# Side-chain replacements in a minibinder against a DUF1493 family protein

The target was a DUF1493 family protein from Nevskiaceae.

Target sequence: MLKELKDSALSLAFKAFLNEKFKDYGEVLDCEFDTTANRLSLHALLRGESAPVSAAVERYKIKRDVAGAYIVLHELSSSREWLTRLLNALFAGKRYAVPAAVGALL

Starting binder: MKSKEEEKAEEIIKAAEEVLEENKEEIEELVDKYIKNSRIKRIVIILGFILLIAIVVTAIDNS

Modelled complex:
Amino acid sequence: MLKELKDSALSLAFKAFLNEKFKDYGEVLDCEFDTTANRLSLHALLRGESAPVSAAVERYKIKRDVAGAYIVLHELSSSREWLTRLLNALFAGKRYAVPAAVGALL
Amino acid sequence: MKSKEEEKAEEIIKAAEEVLEENKEEIEELVDKYIKNSRIKRIVIILGFILLIAIVVTAIDNS
């Protein structure tokens, strides 16, 4: 059982990036990467909200075709049922282009 | 002088930002078409952005 797989340098750098990039929208309280389950989750307090929201990508795939690499988000979740339904309705099954330079890192 | 781990983290984050910029307008347009409430629109857009770029980070770190 791998209890201490948190990447402290990357997790801290990413959290700092999110908080700087999106500071006008709120604060990211926590980001968790579960490398075993390929699951990513976050916990944030958005401006104008009285309670934090949690959201996660439960399942994703990275695919390649002749045009390059792309990301497909298959299942999303959150702490609120209405938000979960919206996230999946809008984002699930869609293709997100990966620039060629980034595709080389995958 | 940056450590090896710091240099890798910066590379991964720059890649995530590139994916965000590549898809940002499409996501904004999609959400704008589907959701009219400004508060809900803002929540969905920002979560969509964060979740997308976090997947890029996870995928590169696992590769």

All structures and binding outcomes described here were computed, and none was measured.

## 1. A16G and S63Q

Binder A16, in helix 1, had no steady contact, while the terminal S63 touched target L106 and hydrogen-bonded to the backbone of L105. The mutant ranked higher and became the baseline. Q63 kept only the L106 contact, and G16 made none. The hydrogen bond seemed dispensable, but the contacts did not explain the gain.

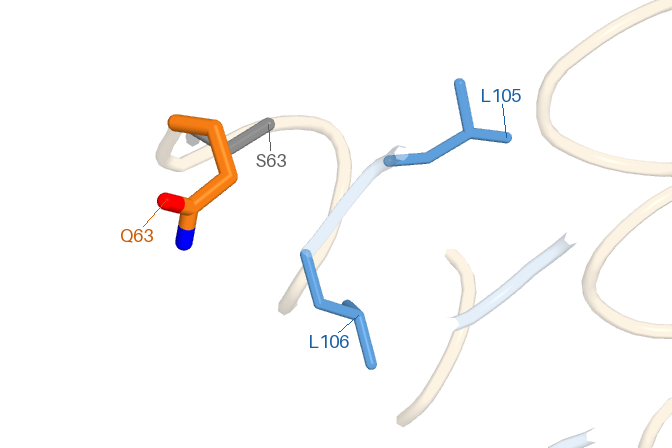
S63Q beside target L105 and L106, with the old side chain gray, the new one orange and the target blue. Each close-up shows one of several predicted models, with close polar atoms joined by dashes; the text goes by what most predictions agree on, which may be fewer bonds.

## 2. E17Y, E22V, I43Y and G48Y

In binder helix 1, E17 touched target F17 and formed a salt bridge with K21, while E22 touched A97 and P99. In helix 2, I43 met target L46 and L83, and G48 grazed F91.

Together the replacements were predicted to be very harmful. Binder Y17 hydrogen-bonded to K21, V22 lost A97, Y43 traded L83 for E49, and Y48 reached L73, L76, F91 and Y96. Despite the added contacts, bulky rings may have crowded helix 2 against the target.

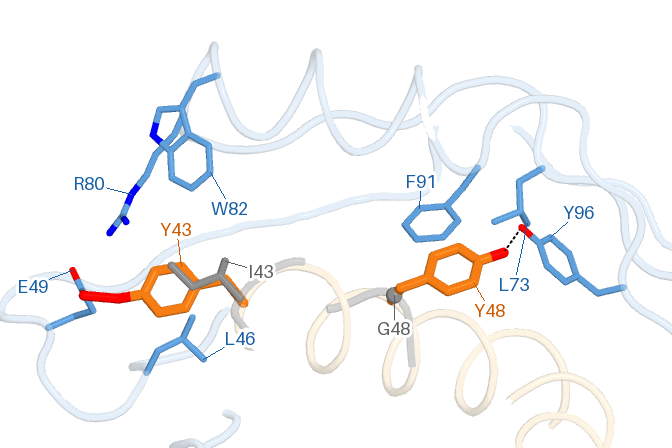
I43Y and G48Y among target L46, E49, L73, F91 and Y96.

## 3. L20R and I60T

Binder L20, in helix 1, brushed target K21 and F22; I60, late in helix 2, rested against L105 and L106. A weaker binder was expected from this pair. R20 brought positive charge close to target K21, and T60 lost L106. Either repulsion or reduced nonpolar contact could have been responsible.

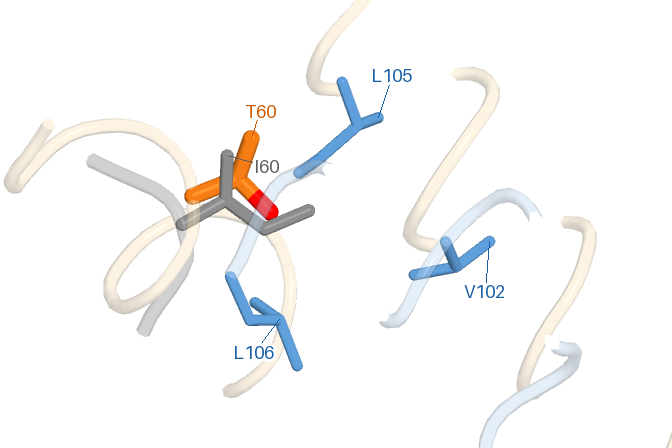
I60T near target V102, L105 and L106.

## 4. L52I and I55A

In binder helix 2, L52 touched target Y96, and I55 lay against target V57, Y60, I71 and L73. This mutant was expected to be a stronger binder and became the baseline.

I52 added target F91, whereas binder A55 retained only target V57. Elsewhere, binder I43 gained W82 and T58 gained N38. The smaller side chain may have let the helix settle differently, although neither replacement was tested alone.

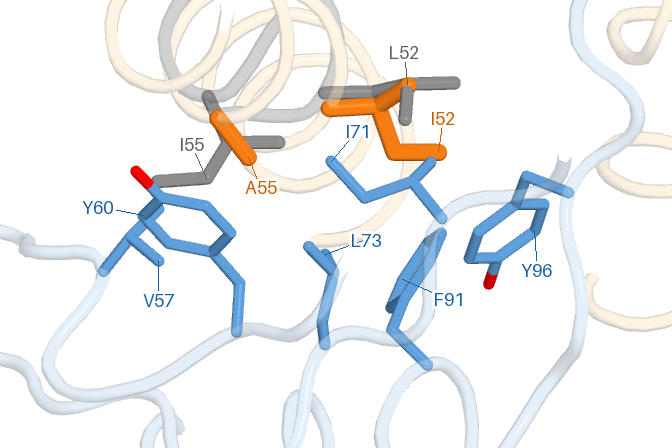
I55A and L52I with target V57, Y60, I71, L73, F91 and Y96.

## 5. I12V, E25K, L47I and A54G

Binder I12 and E25, in helix 1, lacked steady contacts. In helix 2, L47 touched target V53 and L83, and A54 touched F14 and L40. The combination was predicted to be helpful and was carried forward as the baseline.

Binder I47 shifted to target L46 and L87, G54 only skimmed F14, F33 and L40, V12 grazed L5, and K25 stayed free. Binder I50 regained target L42, and E5 hydrogen-bonded to the K6 backbone. A closer fit was plausible, but no single replacement could be credited.

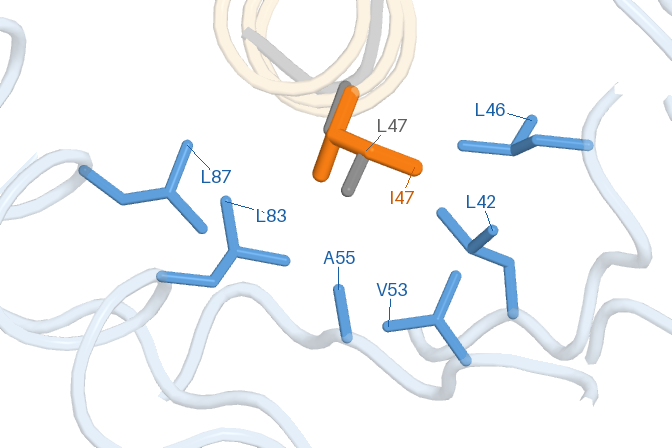
L47I among target L46, V53, L83 and L87.

## 6. E5N, L20I, I53R and V57E

In binder helix 1, E5 contacted target L5, K6 and A9, and L20 brushed K21. In helix 2, I53 met target F14, F17 and F22, and V57 met L10 and F33.

The set was predicted to be harmless, and the baseline stayed. N5 kept only target A9, and I20 had no steady partner. R53 retained F14 and F17 while nearing the like-charged K21; E57 touched F14 and F33. Their methylene groups perhaps substituted for the lost nonpolar side chains.

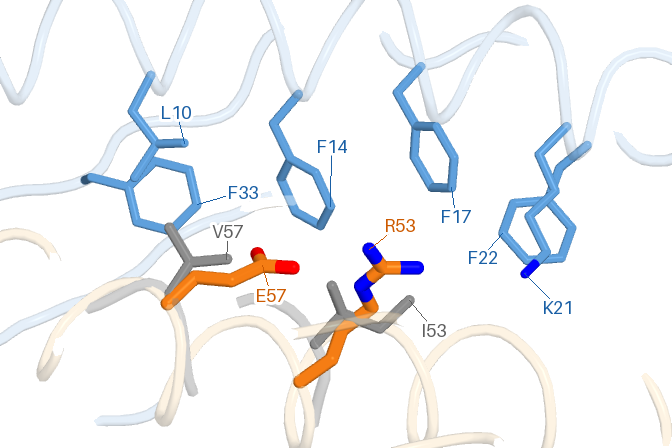
I53R and V57E with target L10, F14, F17, K21, F22 and F33.

## 7. E21R, N23Q, L30R and I46L

In binder helix 1, E21 formed a salt bridge with target K21, N23 touched Y96 and hydrogen-bonded to the A97 backbone, and L30 touched L90. Binder I46, in helix 2, met target F22, Y25 and L46.

The mutant ranked far lower. R21 lost the salt bridge, Q23 lost the hydrogen bond, and the leucine at 46 no longer reached target L46. R30 gained a hydrogen bond to the L90 backbone, but the losses probably outweighed it.

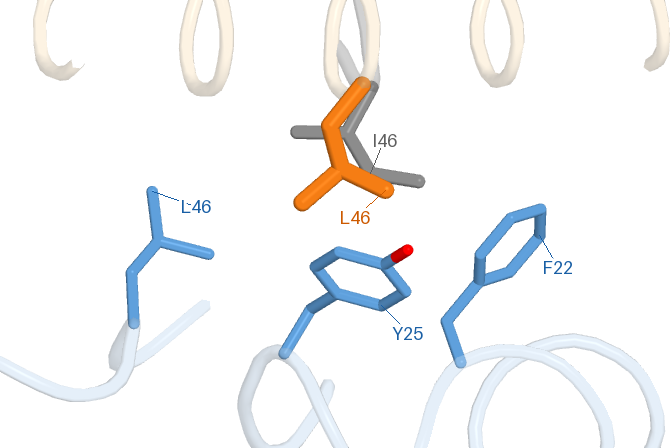
I46L beside target F22, Y25 and L46.

## 8. I53T and V57T

In binder helix 2, I53 contacted target F14, F17 and F22, and V57 contacted L10 and F33. The threonine pair was predicted to be harmful. T57 kept its partners, but T53 kept only F14. Unlike arginine and glutamate, short threonine holds its polar group near the backbone, which may have suited this nonpolar surface less well.

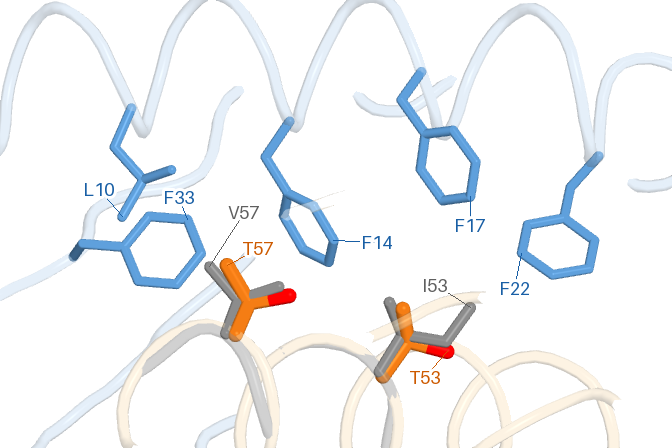
I53T and V57T facing target L10, F14, F17, F22 and F33.

## 9. E11D, V31L, I50K and V56A

In binder helix 1, E11 grazed target L105, and V31 grazed L90 and F91. In helix 2, I50 sat among L18, F22 and L42, and V56 touched I71.

A much weaker binder was expected. D11 lost contact, L31 settled against target L90, and A56 scarcely reached I71. K50 kept the old partners and added V28, but burying its charge among nonpolar residues was the likeliest cost.

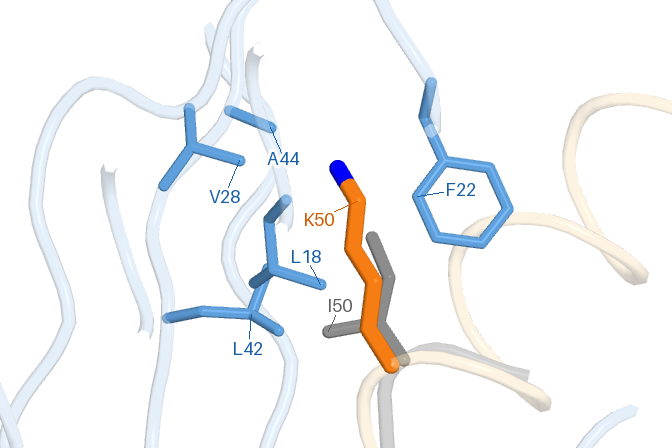
I50K among target L18, F22, V28 and L42.

## 10. E17T and E18Q

In binder helix 1, E17 touched target F17 and paired with K21, while E18 touched V102. The ranking was essentially unchanged, and the baseline stayed. Q18 kept V102, but T17 only brushed its partners, suggesting that this salt bridge contributed little.

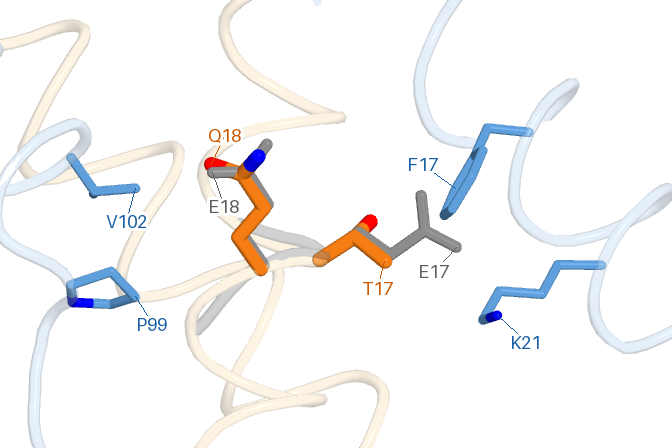
E17T and E18Q near target F17, K21 and V102.

## 11. E17K, V31W, Y34E and D61S

In binder helix 1, E17 met target F17 and K21, V31 skimmed L90 and F91, and Y34 leaned on L90. D61, in helix 2, touched L10 near the like-charged D7.

This mutant ranked much lower. K17 kept only target F17, W31 and E34 had no steady contacts, and S61 grazed L10 and T35. Binder E21 also lost its salt bridge. Uncovering target L90 and losing both pairings with K21 may each have mattered.

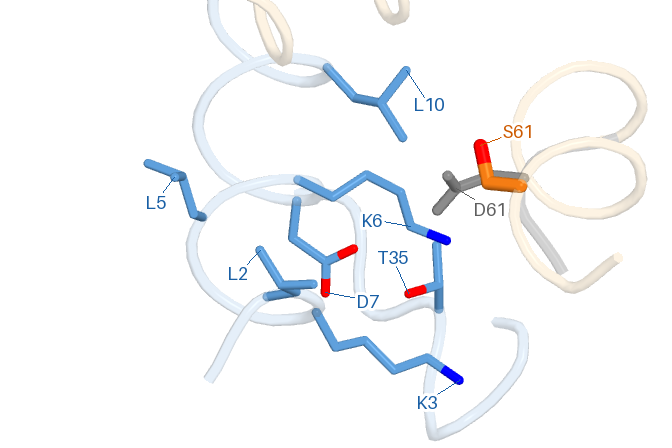
D61S near target D7, L10 and T35.

## 12. K8M and N37S

Binder K8, in helix 1, touched target L5, while N37, in the connecting loop, had no steady partner. Both replacements together were predicted to be harmless, leaving the baseline in place. M8 merely brushed target K6 and S37 remained free, so both positions seemed peripheral.

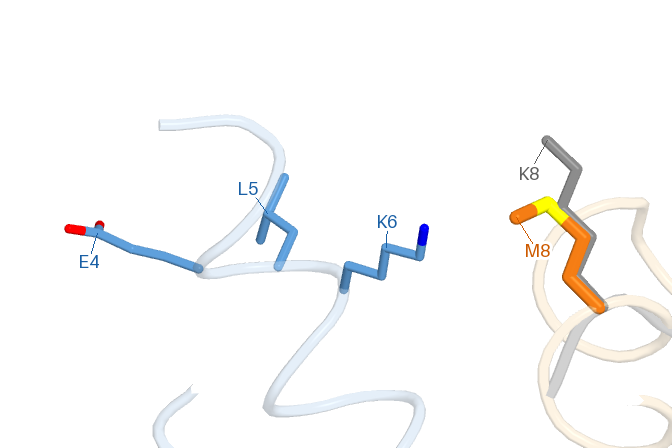
K8M near target E4, L5 and K6.

## 13. I13R and I46L

Binder I13, in helix 1, nestled among target L10, A13, F14 and F17; I46, in helix 2, met F22, Y25 and L46. The pair was predicted to be very harmful. R13 retained only F17, and the new leucine again missed target L46. Arginine probably fitted the nonpolar patch poorly, although I46L could have shared the blame.

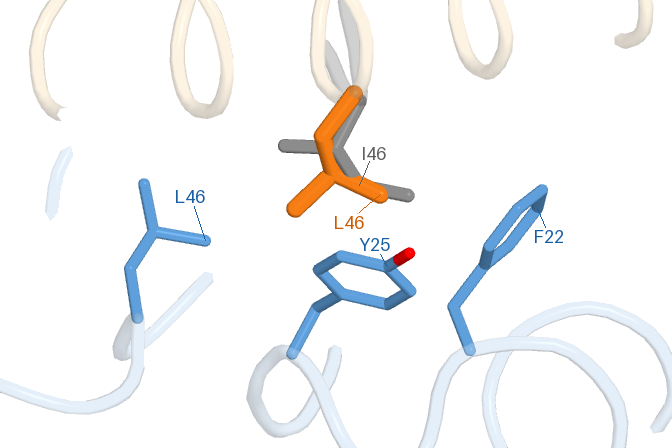
I46L against target F22, Y25 and L46.

## 14. I47L and D61L

In binder helix 2, I47 touched target L46 and L87, and D61 touched L10 near D7. The mutant ranked about level with the baseline, which was retained. L47 returned to target V53 and L83, while L61 touched L5 and L10 without the charge repulsion. Unless the effects cancelled, either isomer suited position 47.

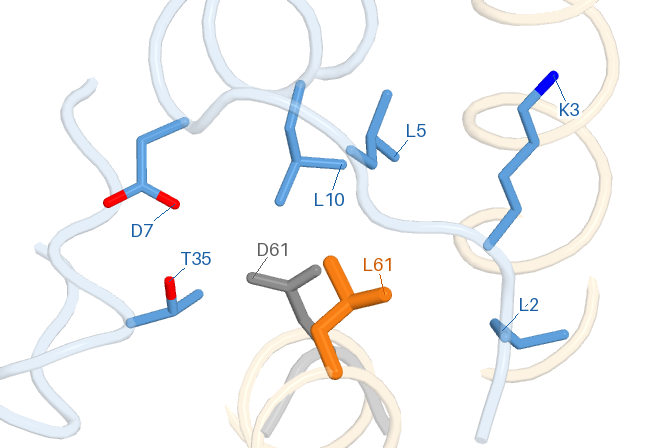
D61L near target L5, D7 and L10.

## 15. V19I, E22S, L30P and Q63S

In binder helix 1, V19 touched target V98 and V102, E22 touched P99, and L30 touched L90. The terminal Q63 met L106.

The result was expected to be a far weaker binder. I19 lost V98, S22 and P30 only grazed their partners, and S63 restored the hydrogen bond to target L105. Proline, which cannot donate a backbone hydrogen bond, may have disturbed helix 1.

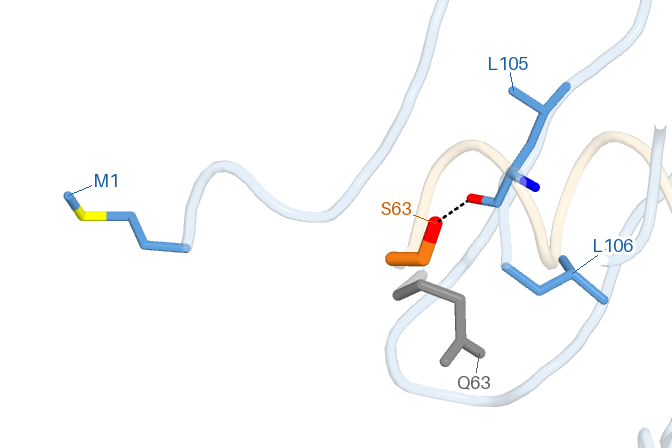
Q63S beside target M1, L105 and L106.

## 16. I13Y and E22Y

In binder helix 1, I13 contacted target L10, A13, F14 and F17, and E22 contacted P99. These tyrosines were predicted to be very harmful. Y22 added target A97, while Y13 turned toward E20 and K21, hydrogen-bonding to E20. Like arginine, it abandoned L10, A13 and F14, suggesting that this patch favored a compact nonpolar side chain.

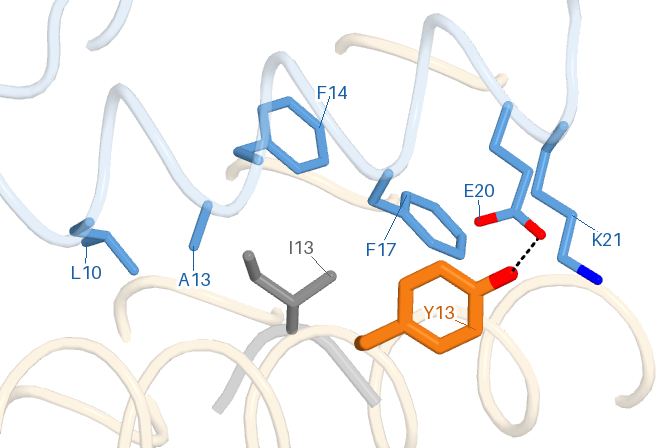
I13Y with target L10, A13, F14, F17, E20 and K21.

## 17. A9I, E18L, I40D and L51K

In binder helix 1, A9 skimmed target L5, L10 and A13, and E18 touched V102. In helix 2, I40 met W82, and L51 lay against target L42, A55, A56 and V57.

The mutant ranked far lower, and its pose shifted. I9 touched target A9, L18 grazed L105, and D40 stayed against W82, but K51 had no steady contact. A charge facing the target's nonpolar strands may have displaced the binder.

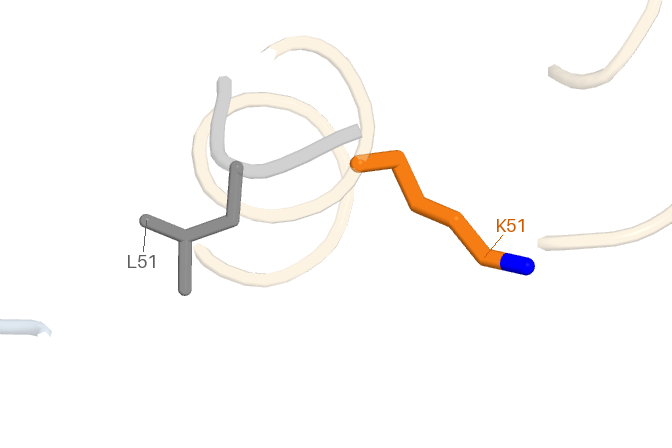
L51K, with the old binder laid onto the new pose and no target residue close enough to draw.

## The final design and what the target favored

The best design was mutant 5, carrying I12V, A16G, E25K, L47I, L52I, A54G, I55A and S63Q. It was expected to be a much stronger binder than the start, and its interface was predicted with confidence.

Final binder: MKSKEEEKAEEVIKAGEEVLEENKKEIEELVDKYIKNSRIKRIVIIIGFILIIGAVVTAIDNQ

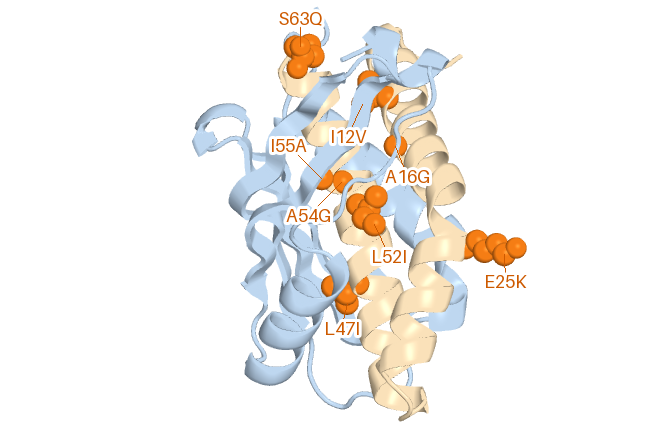
The final complex, with the target pale blue, the binder pale orange and side chains differing from the start as orange spheres.

The predictions favored a largely nonpolar interface, though grouped replacements left individual contributions uncertain. Helix 2 carried its core, with branched aliphatic residues at binder positions 43, 46, 47, 50, 51 and 52 covering target L18, F22, Y25, L42, L46, L83, L87 and F91. Small residues at binder positions 48, 54 and 55 accompanied the best fit. In helix 1, the favored design kept I13 against target L10, A13, F14 and F17, L30 and Y34 against L90, and N23 bonded to the A97 backbone.

Binder positions 8, 17, 18, 37 and 61 tolerated some variation, and 53 and 57 accepted long charged side chains better than threonines. The predictions argued against arginine or tyrosine at 13, lysine at 50 or 51, tyrosines at 43 and 48, proline at 30 and possibly leucine at 46. Overall, they favored well-fitted nonpolar side chains over added bulk or extra hydrogen bonds.